A single leucine on a helix of sdz-33, an F-box associated domain-containing protein from Caenorhabditis elegans, is touched by all three binding loops of the nanobody we start with. Other hydrophobic side chains surround it, and a nearby strand offers its backbone for hydrogen bonding.

The target sequence: MATVPFPILCLPDFVLQKSLKLMGVVEHLCLSILSKNIKQLIATLKGYPKCFSFKFVPFTSLTVVGERFKHFSFRFDIDESSQNANLRSYTDEGTYITLTVPGFTVKHWIEHVAYVLCRNNSIKLVLWEPNIDEVYEIVKDMRTVEVVIVSSEIQSCHLLKLFPSLRYLGVYKAPISAQILTYNLLHLEVKTKVTLNDILISNCSNFSISGNDVSDKELNFFMRSWIKGSNPRLTKFYIRNSLRVRDPYLETVLFQNIDYIETHKKIYWRTFEISRPDGTKADVMWDPLYNSYFNMTVQH

The starting nanobody, 119 residues long: QVQLVESGGGLVQPGGSLRLSCAASGFTFSSSYMTWVRQAPGKGPEWIAVISSGGSVMVVDSTKGRFTISRDNAKNTLYLQMTSLKPEDTALYYCAKGIPMFQHYMDYRGPGTQVTVSS

In silico complex, binder last:
């Protein structure tokens, strides 16, 4: 005897939850636009840790990073006259899925995806040549915003004025100013040229620098300055040097006029400890062969 | 008892347009999810579009935006607007009540309307 199947919305929440737990991010997003009840139920699962990027001009996309390194990418198709936006995804089976909600703009989609899929309602933005005022209007009500601005230091300074509580900023191709360096960030990531003076004036807690060639003499000066109280908020400092560095860092140059202790680490690399007069300690480690990296981590 | 009756199919040349209709009765149409499904000769059925009671749409669509699902709750009618038709779109098209991901939505479907695209 054929029975009348129940619509999915008539099932008890615990049965719906079991079914939803067997599904991936694409299915969750698809279902979340169909019913407010299903949307709220999926949001209680909080199955995805976070990590999506959204690029404004010239390319607008949304990426959700699931567990086990899976990436699910969506593109916005924006109707210029109405500003309504559709999401479009391409599956491995060669099928496009287009999601449309009446009246949804890019802002509505970002809020929806963050609410439904992402722990802590977090978003990471990767901005190539954005209109910052438009970006602000989209994300001003989000709880957590992390930003990378690829091409413009001027836009980075403008962003700081609009988001005075910004905690994470990346600057990749533009020169960096003292305004950015001295800002009270949790994390600053720079992939453009920085000088020793730029390092010394920085006020972030975690400072990551890539694509630079910082010498052992410069690092010695930095460490001596730190011992004397520079960079008071710094907890982690990381440099990835250019692969064209020829000579290894010399321990005698790095630690010239610095009292230090080798803390006896793994066979392949060595860790050293330096101290401030107040007893604050930091661990120092670098690439002993090619100077490809330098790391300093403040102990707590 | 759920009844769904499709109409608007026919023979059309490549590049042409058709509008399919599905008349619904025997249930509360305005609160139901509705799906268009097609079945090409020699292939299994594949769903192509879902519409919620509130007008949210999900399209699994190799046609790159050529098909548009819509509904008229006052007339209890579901529509599929097809444009730029290709020979590959030749199939039996039918509507179904429900969401394809969760349940036996195929149990509540109409008999279908044939769409044939050829010169």
């Amino acid at each position: 005897m054929a029975t009348v199947p129940f619509p999915i919305l008539c099932l008890p929440d615990f049965v719906l939850q079991k079914s939803l737990k067997l599904m991936g991010v694409v299915e969750h997003l698809c279902l979340s636009i169909l019913s407010k009840n299903i949307k709220q139920l999926i949001a209680t699962l909080k199955g995805y840790p976070k990590c999506f990027s959204f690029k404004f001009v010239p390319f607008t996309s949304l990426t959700v990073v699931g567990e086990r390194f899976k990436h699910f990418s969506f593109r916005f198709d924006i109707d210029e006259s109405s500003q309504n936006a559709n999401l479009r995804s391409y599956t491995d089976e060669g099928t496009y899925i287009t999601l449309t909600v009446p009246g949804f703009t890019v802002k509505h989609w970002i809020e929806h995806v963050a609410y439904v899929l992402c722990r802590n309602n977090s978003i990471k933005l990767v901005l190539w040549e954005p209109n910052i005022d438009e970006v602000y209007e989209i994300v001003k009500d989000m709880r957590t915003v992390e930003v990378v601005i690829v091409s413009s230091e001027i836009q980075s300074c403008h962003l700081l004025k609009l988001f005075p509580s910004l905690r994470y900023l990346g600057v990749y191709k533009a020169p960096i100013s003292a305004q950015i360096l001295t800002y009270n960030l949790l994390h600053l990531e720079v992939k453009t040229k920085v000088t020793l003076n730029d390092i010394l004036i920085s006020n972030c807690s975690n400072f990551s620098i890539s694509g630079n060639d910082v010498s052992d003499k410069e690092l010695n000066f930095f460490m001596r300055s730190w011992i004397k109280g520079s960079n008071p908020r710094l907890t982690k400092f990381y440099i990835r040097n250019s692969l064209r560095v020829r000579d290894p860092y010399l321990e005698t140059v790095l630690f010239q006029n610095i009292d230090y202790i080798e803390t006896h680490k793994k066979i392949y690399w060595r860790t050293f400890e330096i101290s401030r007069p107040d007893g604050t300690k930091a661990d120092v480690m670098w690439d002993p062969l090619y100077n490809s990296y330098f790391n300093m981590t403040v102990q707590h | 008892q759920v009844q769904l009756v499709e109409s608007g199919g026919g023979l059309v040349q490549p590049g042409g347009s058709l509008r399919l209709s599905c008349a619904a009765s025997g249930f509360t149409f305005s609160s139901s999810y509705m799906t268009w499904v097609r079945q090409a000769p020699g292939k299994g059925p594949e769903w192509i579009a879902v519409i919620s009671s509130g007008g949210s749409v999900m399209v699994v669509d190799s046609t790159k935006g050529r098909f548009t699902i819509s509904r008229d709750n006052a007339k209890n009618t579901l529509y599929l607007q097809m444009t730029s038709l290709k020979p590959e779109d030749t199939a039996l098209y039918y509507c179904a009540k429900g969401i394809p991901m969760f349940q036996h939505y195929m149990d509540y479907r109409g008999p279908g309307t044939q769409v044939t695209v050829s010169s």

Residues are numbered sequentially along each chain, not by an antibody scheme, and that leucine is the target's Leu34. The binder's CDR2 loop pairs with the strand at target Thr98 and Thr100, while CDR3 lies against target Met23, Cys30 and Leu31. Each round makes substitutions in the current lead, the best design so far. Every structure and binding effect here is computed, not observed in an experiment.

## Round 1: V59L and M101F

The binder's Val59 shares a backbone hydrogen bond with target Thr98, and its Met101 rests on target Cys30 and Leu31. Would V59L with M101F compromise the binder's hold? Unlikely; the predicted hold stays about the same, and the starting design remains the current lead.

Leu59 keeps the backbone bond, while Phe101 adds target Met23 and Glu27 to the old contacts. Touching more residues does not necessarily make a better design.

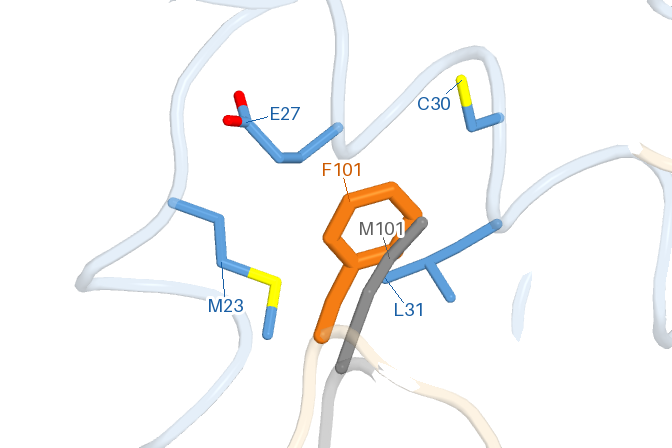
M101F beside target Met23, Glu27, Cys30 and Leu31, with the old side chain gray, the new one orange and the target's residues blue. These views use one predicted model apiece and draw its polar contacts as dashes; only those that persist from model to model count as bonds in the text.

## Round 2: S56H and F102H

The binder's Ser56 sits against target Ile33 and Val101 and hydrogen-bonds to the Ile33 backbone. Its Phe102 touches target Ile8, Met23 and Leu31. True or false: would S56H with F102H outperform the current lead? False; the variant is predicted to underperform badly and is dropped.

No reliable bound arrangement emerges. Histidine may be too bulky at 56, too polar at 102, or both.

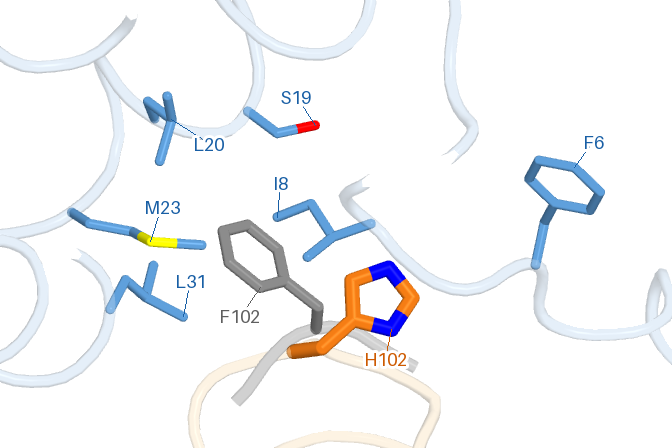
F102H with target Phe6, Ile8, Ser19, Leu20, Met23 and Leu31.

## Round 3: V59N and M101F

We return to the binder's Val59, paired with target Thr98, and its Met101, on target Cys30 and Leu31. Does V59N with M101F make a better binder? No, it is predicted to be much the same, so the current lead stays.

Phe101 again spreads onto target Met23 and Glu27, and Asn59 keeps the strand pairing. Because that bond uses backbone atoms, it makes sense that both polar and greasy side chains preserve it.

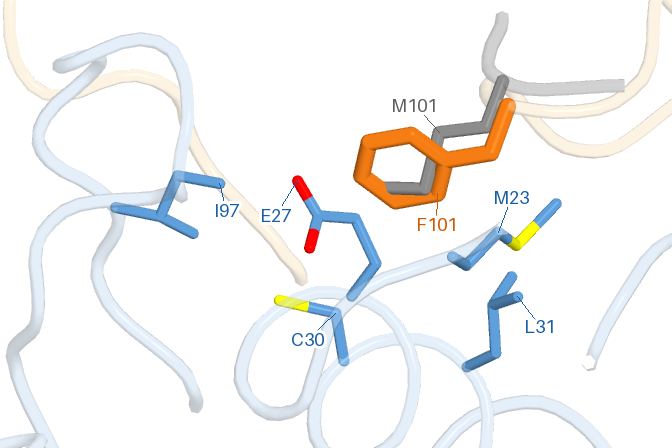
M101F with target Met23, Glu27, Cys30, Leu31 and Ile97.

## Round 4: V59R and M101W

V59R and M101W replace the same valine opposite target Thr98 and the same methionine on target Cys30 and Leu31. Would swapping the current lead for this variant improve our hit? Yes, it is a predicted improvement, and both substitutions carry forward.

Arg59 keeps the backbone bond and also leans on Thr98. Trp101 covers target Glu27, Cys30 and Leu31. A long side chain over the strand or a broad ring on the helix could each bury more surface, but they arrive together, so neither can claim the gain.

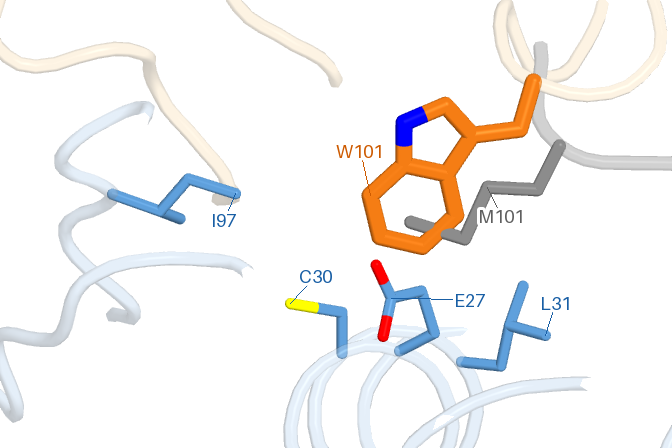
M101W with target Glu27, Cys30, Leu31 and Ile97.

## Round 5: F102M

The binder's Phe102 nestles among target Ile8, Met23 and Leu31. Might F102M make this a weaker binder? Yes, a far weaker one in the prediction, so phenylalanine stays.

The variant cannot be placed on the target with confidence. Methionine is hydrophobic too, which suggests that the ring's size and rigidity matter here.

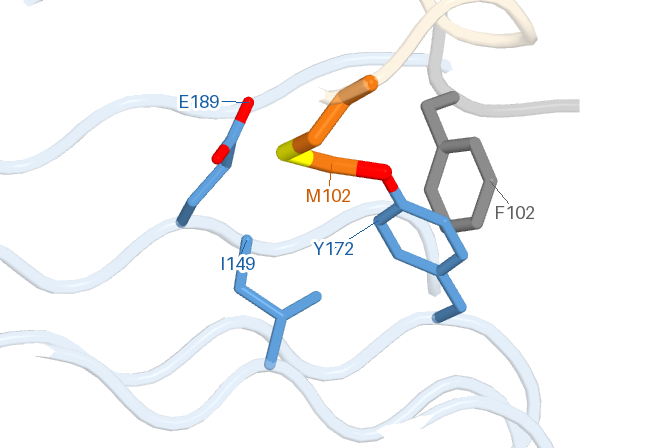
F102M, with the old binder laid onto the new pose, near target Ile149, Tyr172 and Glu189.

## Round 6: Y33E

In the current lead, Tyr33 of CDR1 lies on target Leu34 and hydrogen-bonds to its backbone. Would Y33E be likely to loosen the binder's hold? Yes, the modelled hold suffers greatly, and the substitution is discarded.

There is no dependable pose to inspect. A plausible explanation is that glutamate brings a charge, which prefers water, up against a hydrophobic leucine.

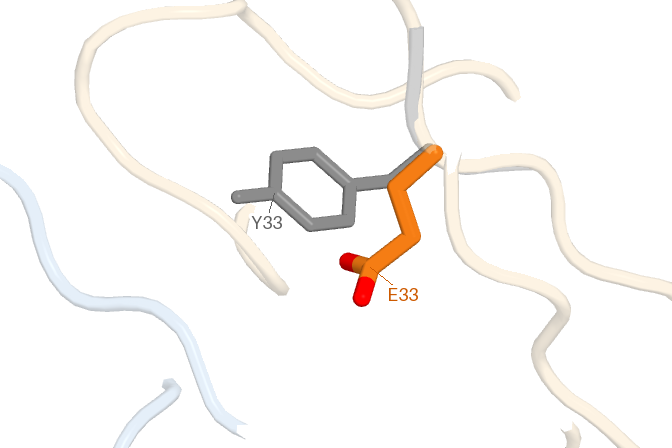
Y33E, with the old binder laid onto the new pose and no target residue close enough to draw.

## Round 7: S56M

The binder's Ser56 still tucks against target Ile33 and Val101, bonding to the backbone of the former. True or false: would S56M beat the current lead? False; it is expected to bind far less well, and serine stays.

The binder's position becomes uncertain. Those hydrophobic neighbours might seem to invite methionine, but there may be too little room, and serine's hydroxyl is lost as well.

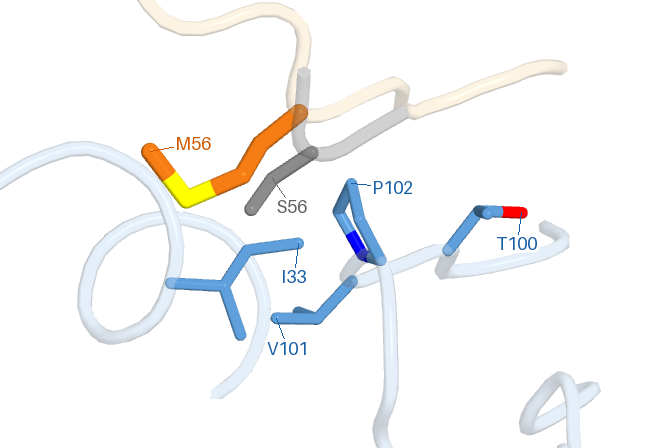
S56M with target Ile33, Thr100, Val101 and Pro102.

## Round 8: S56G and R59V

S56G removes the side chain that meets target Ile33 and Val101, while R59V returns the arginine lying on target Thr98 to valine. Does the pair make a better binder? No, a worse one by prediction, and neither is kept.

Again the pose is too uncertain to read. Glycine may leave a gap or loosen the loop, and valine may give up arginine's contact, but this round cannot separate those effects.

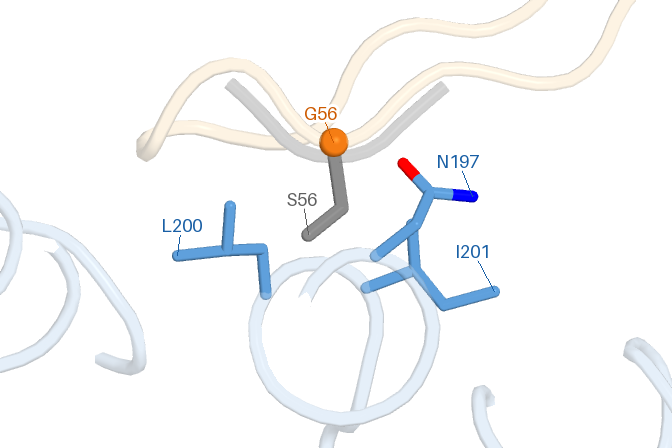
S56G, with the old binder laid onto the new pose, near target Asn197, Leu200 and Ile201.

## Round 9: V57N

The binder's Val57 meets target Thr100 through a hydrogen bond between their backbones. Would trading the current lead for the V57N variant improve our hit? Yes, computed binding improves, and this becomes the current lead.

Asn57 retains the bond and also settles against Thr100, while the binder's Met58 shifts its contact from target Leu99 to Leu34. A short amide may fit beside threonine better than a branched valine does.

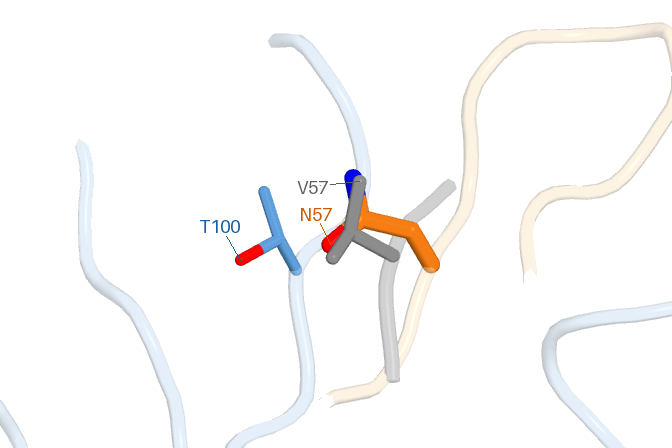
V57N beside target Thr100.

## Round 10: N57Q

The binder's new Asn57 both bonds to and rests on target Thr100. Might N57Q, which adds just one carbon, weaken the binder? Yes, it is predicted to be weaker, so asparagine stays.

Gln57 keeps the backbone bond but loses the close fit against Thr100, suggesting that length matters. Contacts also come and go elsewhere, so the cause may not be purely local.

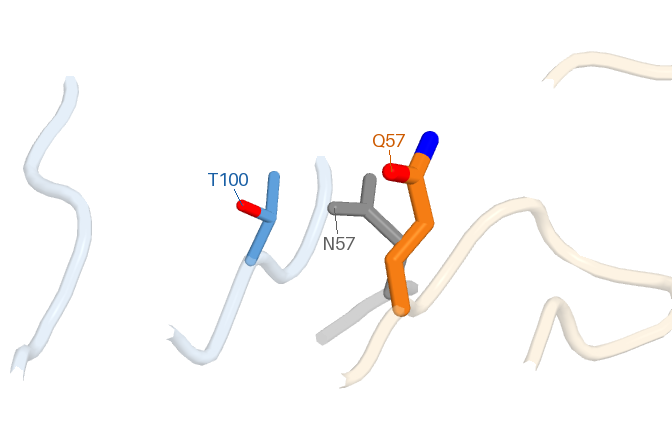
N57Q beside target Thr100.

## Round 11: Y33I

The binder's Tyr33 now touches target Leu9 and Leu34. Would Y33I compromise the hold? Unlikely; the hold is predicted to tighten, and the substitution joins the current lead.

The new isoleucine touches only Leu34. Elsewhere, binder Met58 regains target Leu99, binder Ile99 meets target Leu31, and binder Asp61 forms a salt bridge with target Arg88. A compact hydrophobic residue may let the whole interface seat better. Together with Y33E, this suggests that nonpolar character matters more here than a ring.

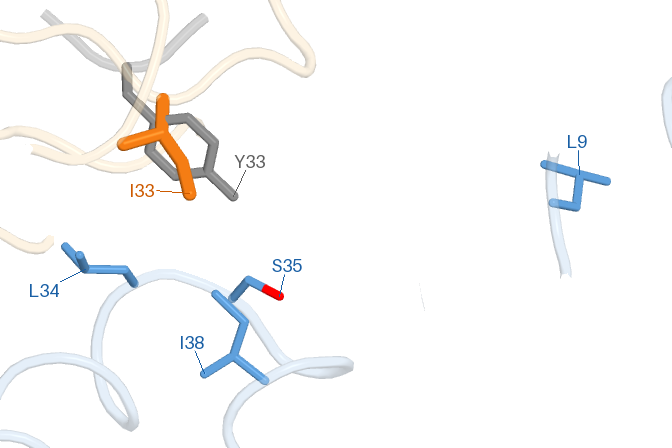
Y33I with target Leu9, Leu34, Ser35 and Ile38.

## Round 12: S56Y and F102L

In the current lead, Ser56 touches target Ile33 and Val101, and Phe102 touches target Leu16 and Met23. True or false: would S56Y with F102L do better? False; predicted binding is far worse, and both are dropped.

No trustworthy pose results. Crowding at 56 and loss of the ring at 102 would both fit earlier rounds, though their shares are unknown.

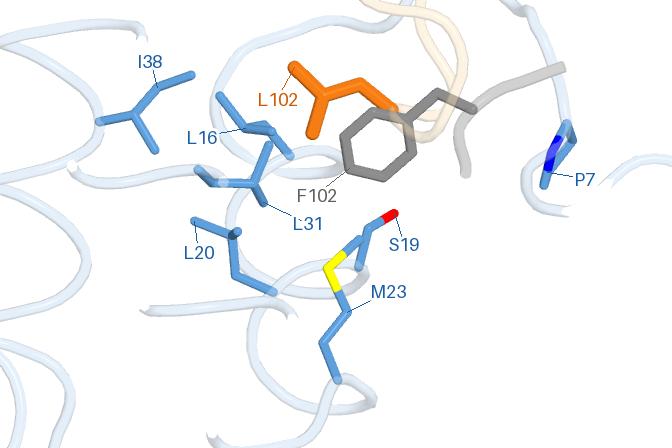
F102L with target residues including Leu16, Leu20, Met23 and Leu31.

## Round 13: N57K and F102M

The binder's Asn57 pairs with the backbone of target Thr100, and its Phe102 lies on target Leu16 and Met23. Does N57K with F102M make a better binder? No, the prediction is a worse one, and the current lead stands.

Lys57 keeps the backbone bond. Met102 reaches Leu16 but not Met23, binder Trp101 loses target Glu27 and Cys30, and the salt bridge to target Arg88 disappears. The phenylalanine ring may help support its CDR3 neighbour, although lysine could also contribute to the loss.

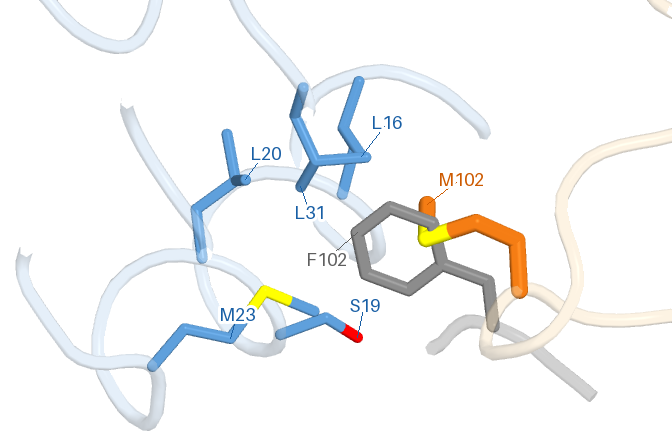
F102M with target Leu16, Ser19, Leu20, Met23 and Leu31.

## Round 14: S52I and N57T

The binder's Ser52 touches target Leu34, and its Asn57 pairs with target Thr100. Would switching to a variant with S52I and N57T improve our hit? No, it is a large predicted setback, and neither is kept.

Both new residues keep those contacts, but the binder shifts. Its Val50 loses target Leu34, its Ser56 loses target Ile33, and the Arg88 salt bridge breaks, while CDR1 picks up target Ala2 and Phe6. Extra bulk at 52 may push the binder out of place, though threonine's part cannot be excluded.

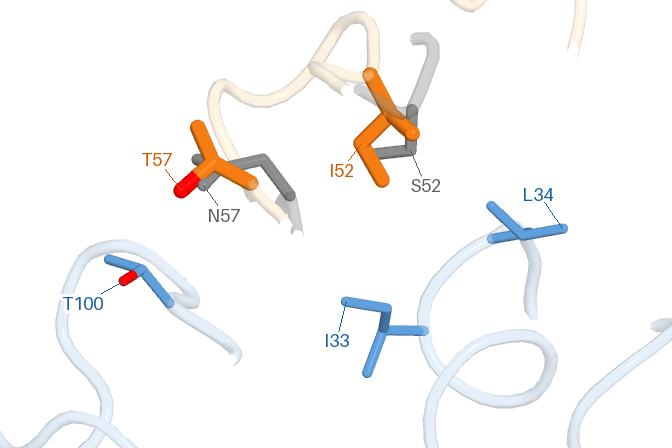
N57T and S52I with target Ile33, Leu34 and Thr100.

## What sdz-33 wants from a binder

The best design comes from round 11 and carries Y33I, V57N, V59R and M101W. It is predicted to bind far better than the start, with moderate confidence in the modelled interface.

Its sequence: QVQLVESGGGLVQPGGSLRLSCAASGFTFSSSIMTWVRQAPGKGPEWIAVISSGGSNMRVDSTKGRFTISRDNAKNTLYLQMTSLKPEDTALYYCAKGIPWFQHYMDYRGPGTQVTVSS

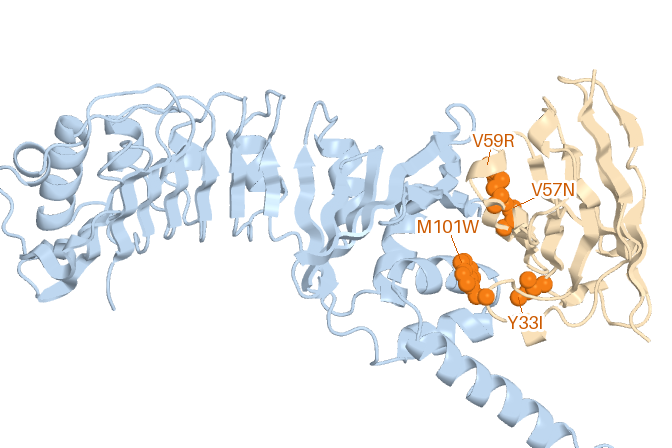
The whole final complex, with the target pale blue, the binder pale orange and the side chains that differ from the start as orange spheres.

The predictions favor hydrophobic cover for the target's helices. Binder Ile33, Val50 and Ile99 gather around target Leu34, binder Met58 spans target Cys30 and Leu99, and an aromatic Phe102 meets target Leu16 and Met23.

Along the strand, they favor backbone pairing from binder positions 57, 59 and 61 to target Thr100, Thr98 and Tyr96, with Asp61 also reaching target Arg88. Asparagine is the best residue tried at 57, and a long Arg59 is favored in combination with a broad Trp101 on the helix.

They also favor keeping the binder's small serines at 56 and, less certainly, 52. The changes to avoid are bulk at those two positions, a negative charge at binder position 33, and loss of the phenyl ring at 102.